Biochemist: The target is a bacterial PIN domain-containing protein.

Its sequence is: MAFYLLDTGILIHIVRASALAVEIENKYSLSKPPNISLTSIISKAEILSFSVQRNWGDKNNEKLKDILRHIPIVDINYDKIIQKYAEIAAYSIGKHPTIKLPPGESASNLKDNDIWIASTASVLNAKLLTLDKDFLSLDKVFVDVVYIPQIPNK

The starting minibinder is: DKEEIKQFFASLIRLIQLVKSNPDSEEKEVNLEWIGSRLDAFIEYLYDQDDDDDDRELLDEAEEIVDLLRNSGPEKDEEILEAFKELLER

Modelled complex:
Amino acid sequence: MAFYLLDTGILIHIVRASALAVEIENKYSLSKPPNISLTSIISKAEILSFSVQRNWGDKNNEKLKDILRHIPIVDINYDKIIQKYAEIAAYSIGKHPTIKLPPGESASNLKDNDIWIASTASVLNAKLLTLDKDFLSLDKVFVDVVYIPQIPNK
Amino acid sequence: DKEEIKQFFASLIRLIQLVKSNPDSEEKEVNLEWIGSRLDAFIEYLYDQDDDDDDRELLDEAEEIVDLLRNSGPEKDEEILEAFKELLER
Repeated sequence: MAFYLLDTGILIHIVRASALAVEIENKYSLSKPPNISLTSIISKAEILSFSVQRNWGDKNNEKLKDILRHIPIVDINYDKIIQKYAEIAAYSIGKHPTIKLPPGESASNLKDNDIWIASTASVLNAKLLTLDKDFLSLDKVFVDVVYIPQIPNK
Repeated sequence: DKEEIKQFFASLIRLIQLVKSNPDSEEKEVNLEWIGSRLDAFIEYLYDQDDDDDDRELLDEAEEIVDLLRNSGPEKDEEILEAFKELLER
């Protein structure tokens, strides 16, 4: 039983009803009690932008609307999330005053949107479900990262 | 198991604290009423499991702490959260 924060890539797979989305639901039971699945307002903005870029038709847009009705959105306009953003951003470039990057690690390559998503998961103590291995630089430091590797394409 | 129960309540309490910190939160999807409905669903789920008396007592105490936090003004938060810290150590 857990809190999950679903990033943009996971939501896209759910909208498309991909084989990976089915595997994720079978393994993590994201839609079943007592698990709580949330997403960030940042991921809502990103998937809406993705819909525009890919010129999604009515089927995908109705599926997106239905998904967002059942996966509540967490806003970023909270002082605790904003403060966490400042911490993780500083850490990601090696400038956190007390939490240092691992030995041999240089600055991470996280984008600003990724830092907002991670900050939300960190404040909530939620497991961040993601396809993006760039988040692994924060694993066990700021957030519990559940990294979903895609099946290798042959 | 007791550790998963404690972790779930810890996350729920963090969410309550976040929601209470912003006076406009009641207009958002994630609000105190929604949190209450998630607590009810969680308790119902655990009621259907095989329990021992210690797990049931943990659930009852944690539920009381969460209900106090949801229904109290911020002036009570420190006292309530200290009770939760003590519960986590048992």

Structural biologist: The structures and the effect of every change come from computational predictions, not measurements.

Biochemist: What happens on changing Gln7 to Glu, in the binder's first helix?

Structural biologist: It is predicted to be harmless, with no gain, so we keep the starting design. Gln7 has no steady contact with the target, and Glu only grazes the target's Asn125.

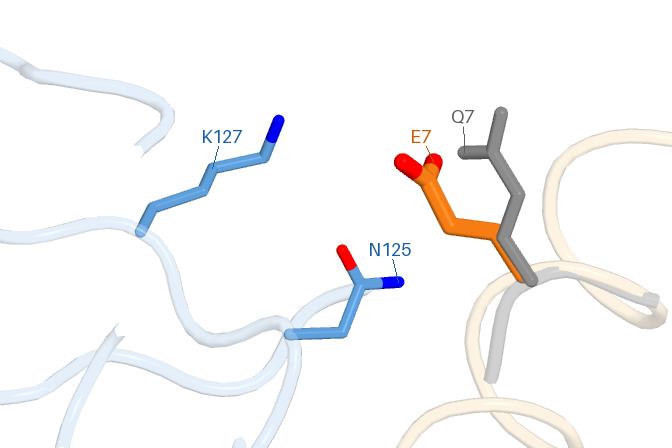
Gln7 to Glu near target Asn125 and Lys127, with the old side chain gray, the new one orange and target residues blue. These views use one predicted model apiece and draw its polar contacts as dashes; the text follows the consensus of the predictions, so the two can differ.

Biochemist: And Leu15 to Ile, in the same helix?

Structural biologist: This mutant is predicted to bind more weakly. Leu15 rests against the target's Leu124, whereas with Ile the binder cannot be placed reliably. Ile branches closer to the backbone and may fit less well, though there are no trustworthy contacts to confirm that. Leu stays.

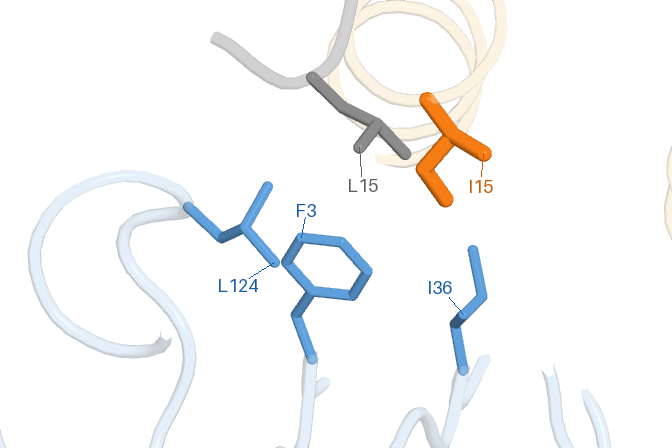
Leu15 to Ile, with target Phe3, Ile36 and Leu124.

Biochemist: What about its neighbor, Arg14 to Phe?

Structural biologist: Predicted affinity is about the same, so Arg stays. Arg14 lies against the target's Leu124 and Asn125, and Phe against Val123 and Leu124. The binder shifts, moving its Leu15 from target Leu124 to Pro72, and the gains and losses may cancel.

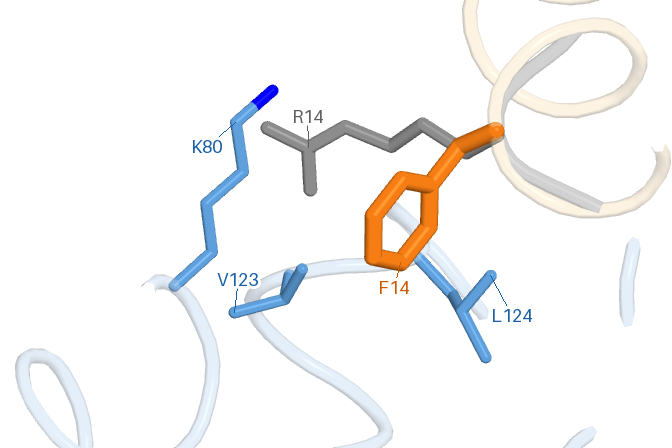
Arg14 to Phe near target Lys80, Val123 and Leu124, with the old binder laid onto the new pose.

Biochemist: How does Leu18 to Thr fare, a turn further along?

Structural biologist: It is expected to enhance affinity, and this becomes the best design so far. Leu18 contacts the target's Tyr78 and Ile81, while Thr sits against Val74 and Tyr78. The smaller side chain may let the helix settle differently, since the binder's Gln17 also gains a hydrogen bond to target Tyr78.

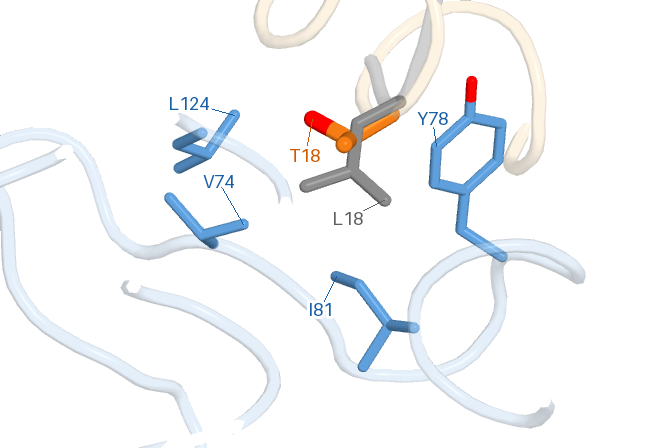
Leu18 to Thr near target Val74, Tyr78 and Ile81, with the old binder laid onto the new pose.

Biochemist: With Thr18 in place, what does Ser11 to Phe do in the first helix?

Structural biologist: The mutant is predicted to bind more tightly, and Phe11 is carried forward. Ser11 touches the target's Phe3 and hydrogen bonds to the backbone of its Leu124. Phe gives up that bond but spans the target's Phe3, Ile36 and Leu38. Covering these hydrophobic strand residues probably more than repays the loss.

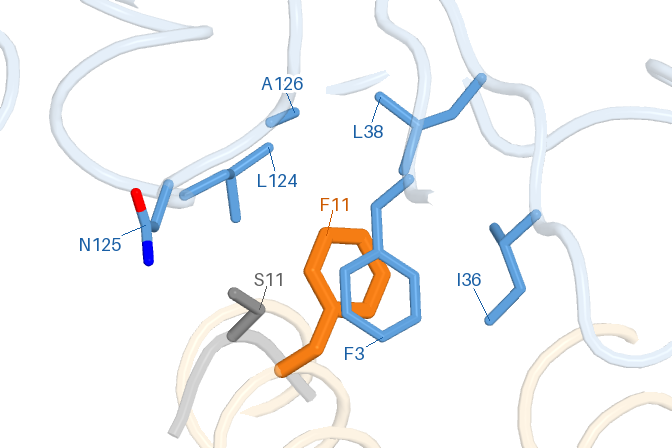
Ser11 to Phe, with target Phe3, Ile36, Leu38 and Leu124.

Biochemist: In the second helix, what about Ala41 to Glu?

Structural biologist: That is expected to leave affinity about where it is, so Ala stays. Both side chains touch the target's Pro33, in a loop, and the added charge finds no partner.

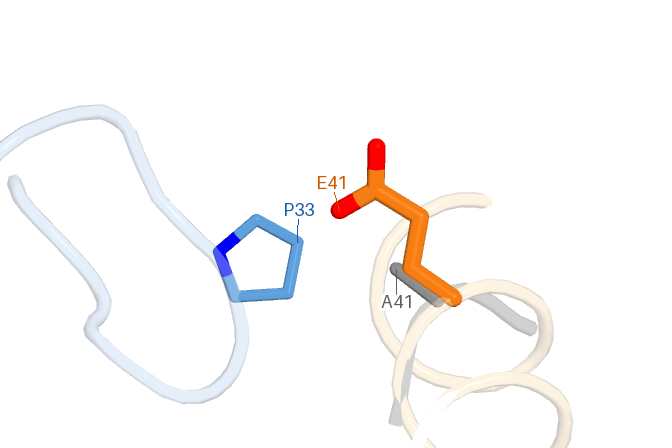
Ala41 to Glu beside target Pro33.

Biochemist: Suppose Leu15 to Phe comes together with Glu27 to Gln, one in each helix?

Structural biologist: The pair is predicted to be very harmful, and neither is kept. Leu15 now rests on the target's Pro72, but Phe meets Leu124 instead. Glu27 forms a salt bridge with target Lys44 and contacts Ile73, while neutral Gln loses the bridge and only brushes the surface. Extra bulk, lost charge or both could be responsible.

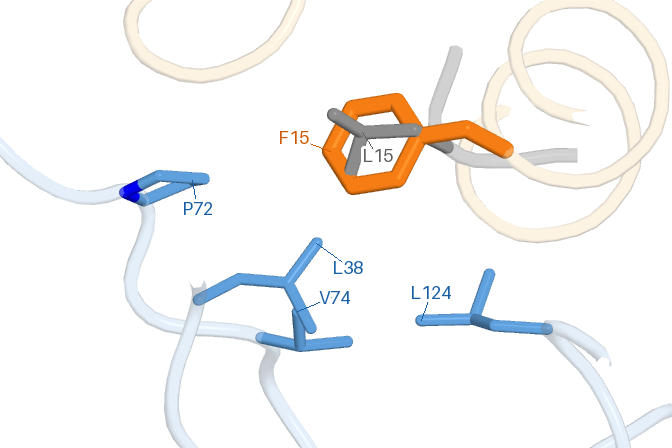
Leu15 to Phe, with target Leu38, Pro72, Val74 and Leu124.

Biochemist: And Leu15 to Arg by itself?

Structural biologist: It is expected to reduce affinity sharply, so Leu stays. Where Leu lies on the target's Pro72, Arg leaves the binder with no dependable placement. A long, charged side chain probably suits this nonpolar surface poorly.

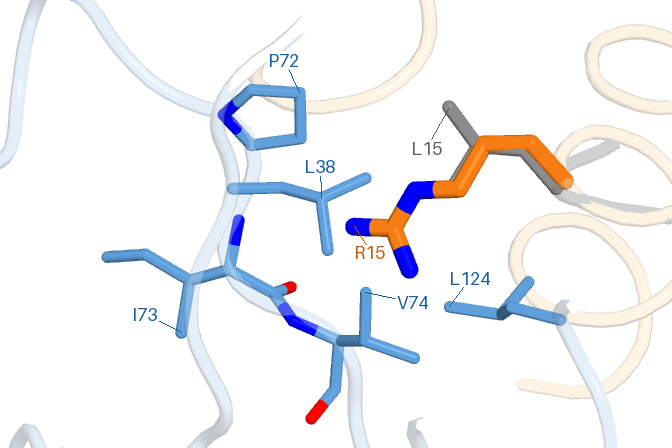
Leu15 to Arg near target Leu38, Pro72 and Leu124, with the mutant laid onto the earlier design's pose.

Biochemist: What does Phe11 to Leu do?

Structural biologist: This mutant is predicted to bind more weakly than the best design so far, and is set aside. Leu still reaches the target's Phe3 and Ile36 but trades Leu38 for Leu124. Hydrophobicity alone seems insufficient, and the broader ring may fill the patch better.

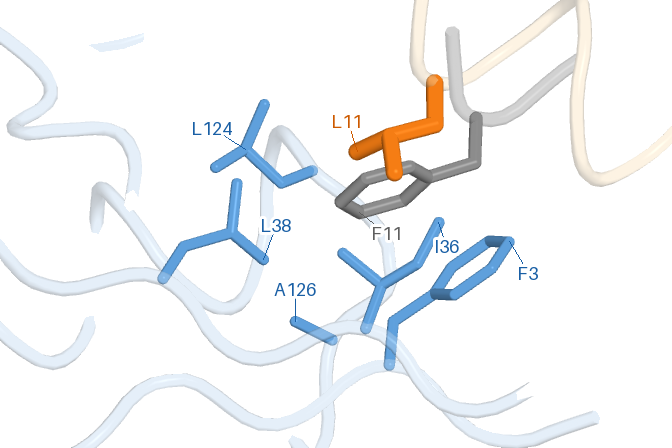
Phe11 to Leu, with target Phe3, Ile36, Leu38 and Leu124.

Biochemist: And Phe11 to Arg?

Structural biologist: That change is predicted to be very harmful, so Phe remains. Arg keeps the contact with target Phe3 but loses Ile36 and Leu38. It likely covers the hydrophobic patch poorly while bringing a charge up against it.

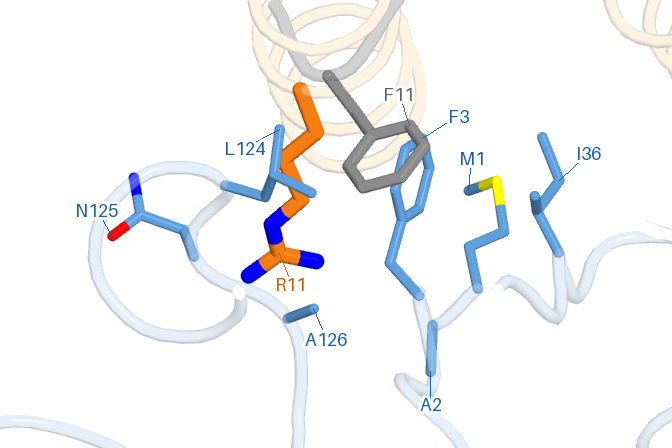
Phe11 to Arg, with target Phe3, Ile36 and Leu124.

Biochemist: Near the start of the first helix, what about Glu4 to Arg?

Structural biologist: Reversing the charge is predicted to be harmless but no help, and Glu stays. Glu4 lies against the target's Met1, which Arg only skims. This peripheral contact seems to matter little.

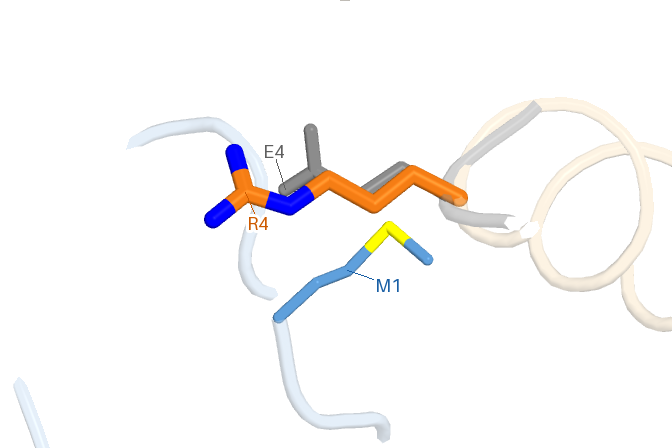
Glu4 to Arg beside target Met1.

Biochemist: What comes of Gln17 to Glu in the first helix, with Asn31 to Ser in the second?

Structural biologist: Together they are expected to reduce affinity, so both are dropped. Residue 17 exchanges its contact with target Tyr78 for a salt bridge to Lys80. Asn31 touches the target's Pro72 and hydrogen bonds to the backbone of Ile73, while the shorter Ser makes no lasting contact. The binder's Asn22 also loses its hydrogen bonds to target Asn77. These losses may outweigh the bridge, but the two changes cannot be judged separately.

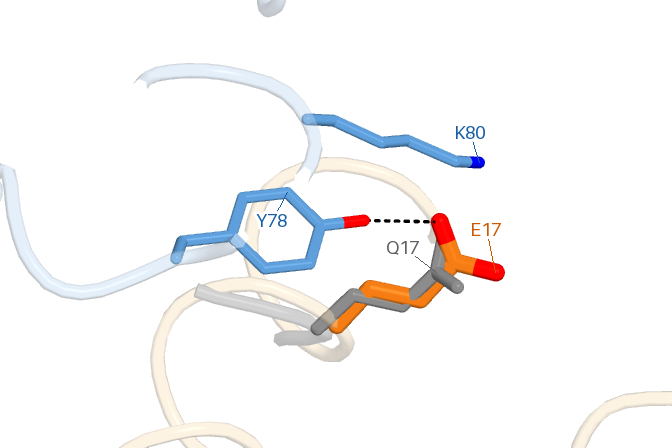
Gln17 to Glu, with target Tyr78 and Lys80.

Biochemist: How about Ser21 to Leu, at the end of the first helix?

Structural biologist: The mutant is predicted to bind far more weakly and is not kept. Ser21 hydrogen bonds to the backbone of target Asn77 and touches Tyr78, whereas Leu meets Lys80. The binder's Gln17 and Asn22 also lose contacts with that target loop, suggesting that Leu is too bulky to sit close to it.

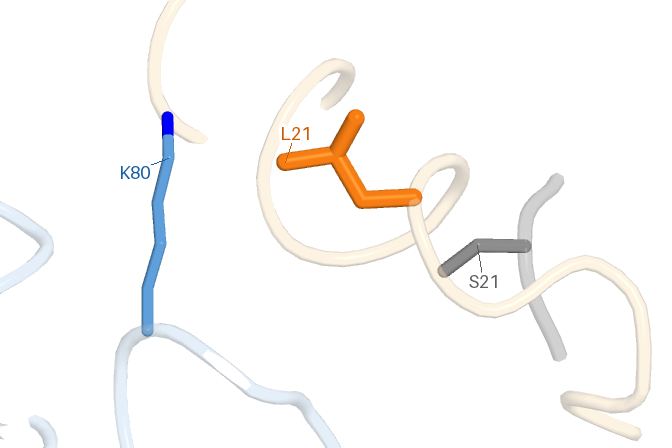
Ser21 to Leu near target Lys80, with the old binder laid onto the new pose.

Biochemist: What if Arg14 to Glu is combined with Ser21 to Ala?

Structural biologist: The combination is predicted to be helpful, and both enter the best design so far. Arg14 contacts the target's Leu124 and hydrogen bonds to its backbone. Glu forms a salt bridge with target Lys80 and a hydrogen bond with Tyr78, and also lies against Val123 and Leu124. Ala21 loses Ser's hydrogen bond and hardly reaches the target. An acid plausibly suits the target's Lys80 better than Arg does, but neither change is seen alone, so the credit belongs to the pair.

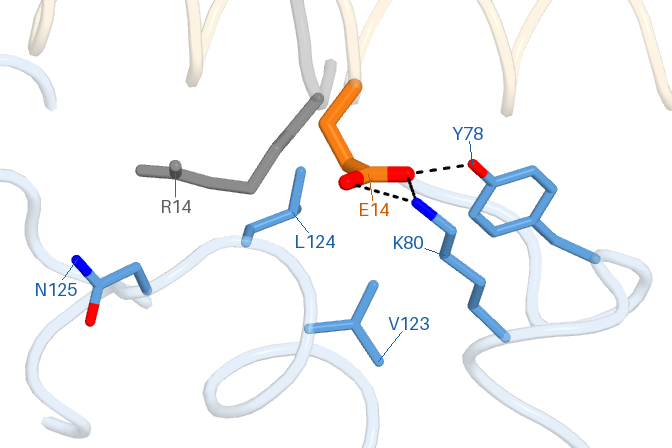
Arg14 to Glu, with target Tyr78, Lys80, Val123 and Leu124.

Biochemist: From there, what does Thr18 to Ala do?

Structural biologist: It is predicted to be harmful, so Thr stays. Ala retains the contact with target Tyr78 but loses Val74. Since Thr also does better than Leu, an intermediate size may fit this spot best.

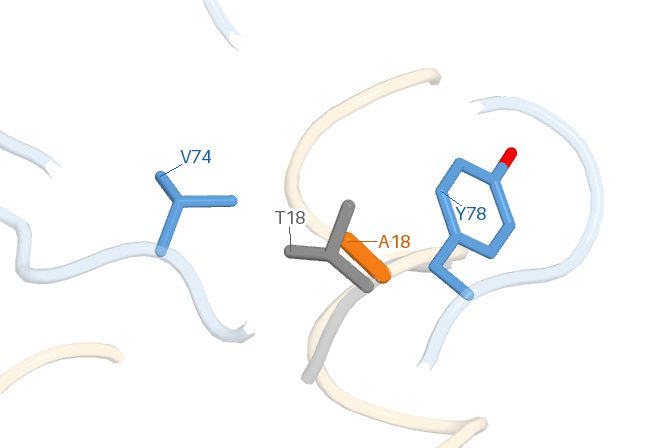
Thr18 to Ala, with target Val74 and Tyr78.

Biochemist: And Trp34 to Ile, in the second helix?

Structural biologist: This change is expected to enhance affinity and is kept. Trp34 contacts the target's Ile36 and Pro72, while Ile nestles against His70, Ile71 and Pro72. The binder's Arg38 moves its hydrogen bond from the backbone of target Pro34 to that of His70. The compact side chain may let the helix fit this stretch more closely.

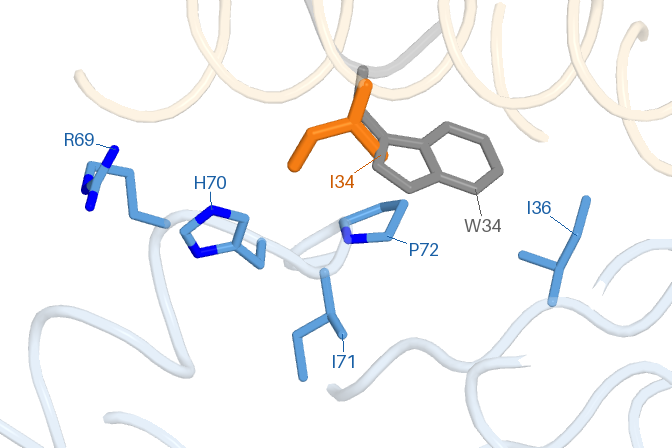
Trp34 to Ile, with target Ile36, His70, Ile71 and Pro72.

Biochemist: Which design is best overall?

Structural biologist: The one combining Ser11 to Phe, Arg14 to Glu, Leu18 to Thr, Ser21 to Ala and Trp34 to Ile. It is predicted to bind far more tightly than the start, with a confidently modelled interface.

Its sequence is: DKEEIKQFFAFLIELIQTVKANPDSEEKEVNLEIIGSRLDAFIEYLYDQDDDDDDRELLDEAEEIVDLLRNSGPEKDEEILEAFKELLER

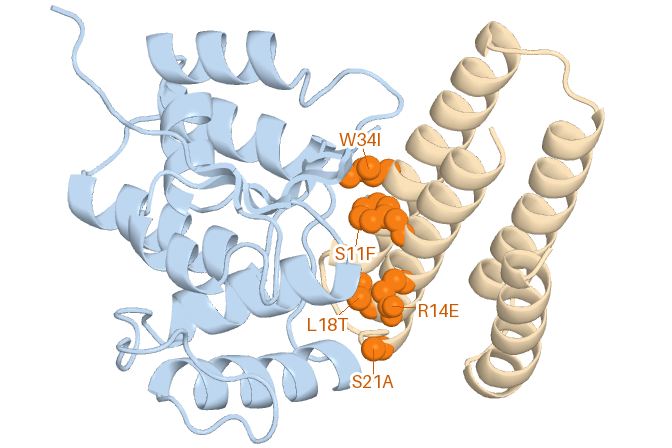
The final complex, with the target pale blue, the binder pale orange and side chains that differ from the start as orange spheres.

Biochemist: So what does this target want from a binder?

Structural biologist: In the first helix, the predictions favor an aromatic ring at 11 over the target's Phe3, Ile36 and Leu38, Leu at 15 against its Pro72, and a modestly sized Thr at 18 against its Val74 and Tyr78. They also favor an acid at 14, facing target Tyr78 and Lys80, paired with a small residue at 21.

In the second helix, they favor a compact hydrophobic residue at 34, against the target's His70 to Pro72. Binder Glu27, which pairs with target Lys44, and binder Asn31, which bonds to the backbone of target Ile73, look worth keeping, though that evidence comes only from double mutants.

The changes tried at binder positions 4, 7 and 41 make little predicted difference. The predictions argue against Arg at 11 or 15, Leu at 11, Ile and possibly Phe at 15, Ala at 18, and a bulky side chain such as Leu at 21.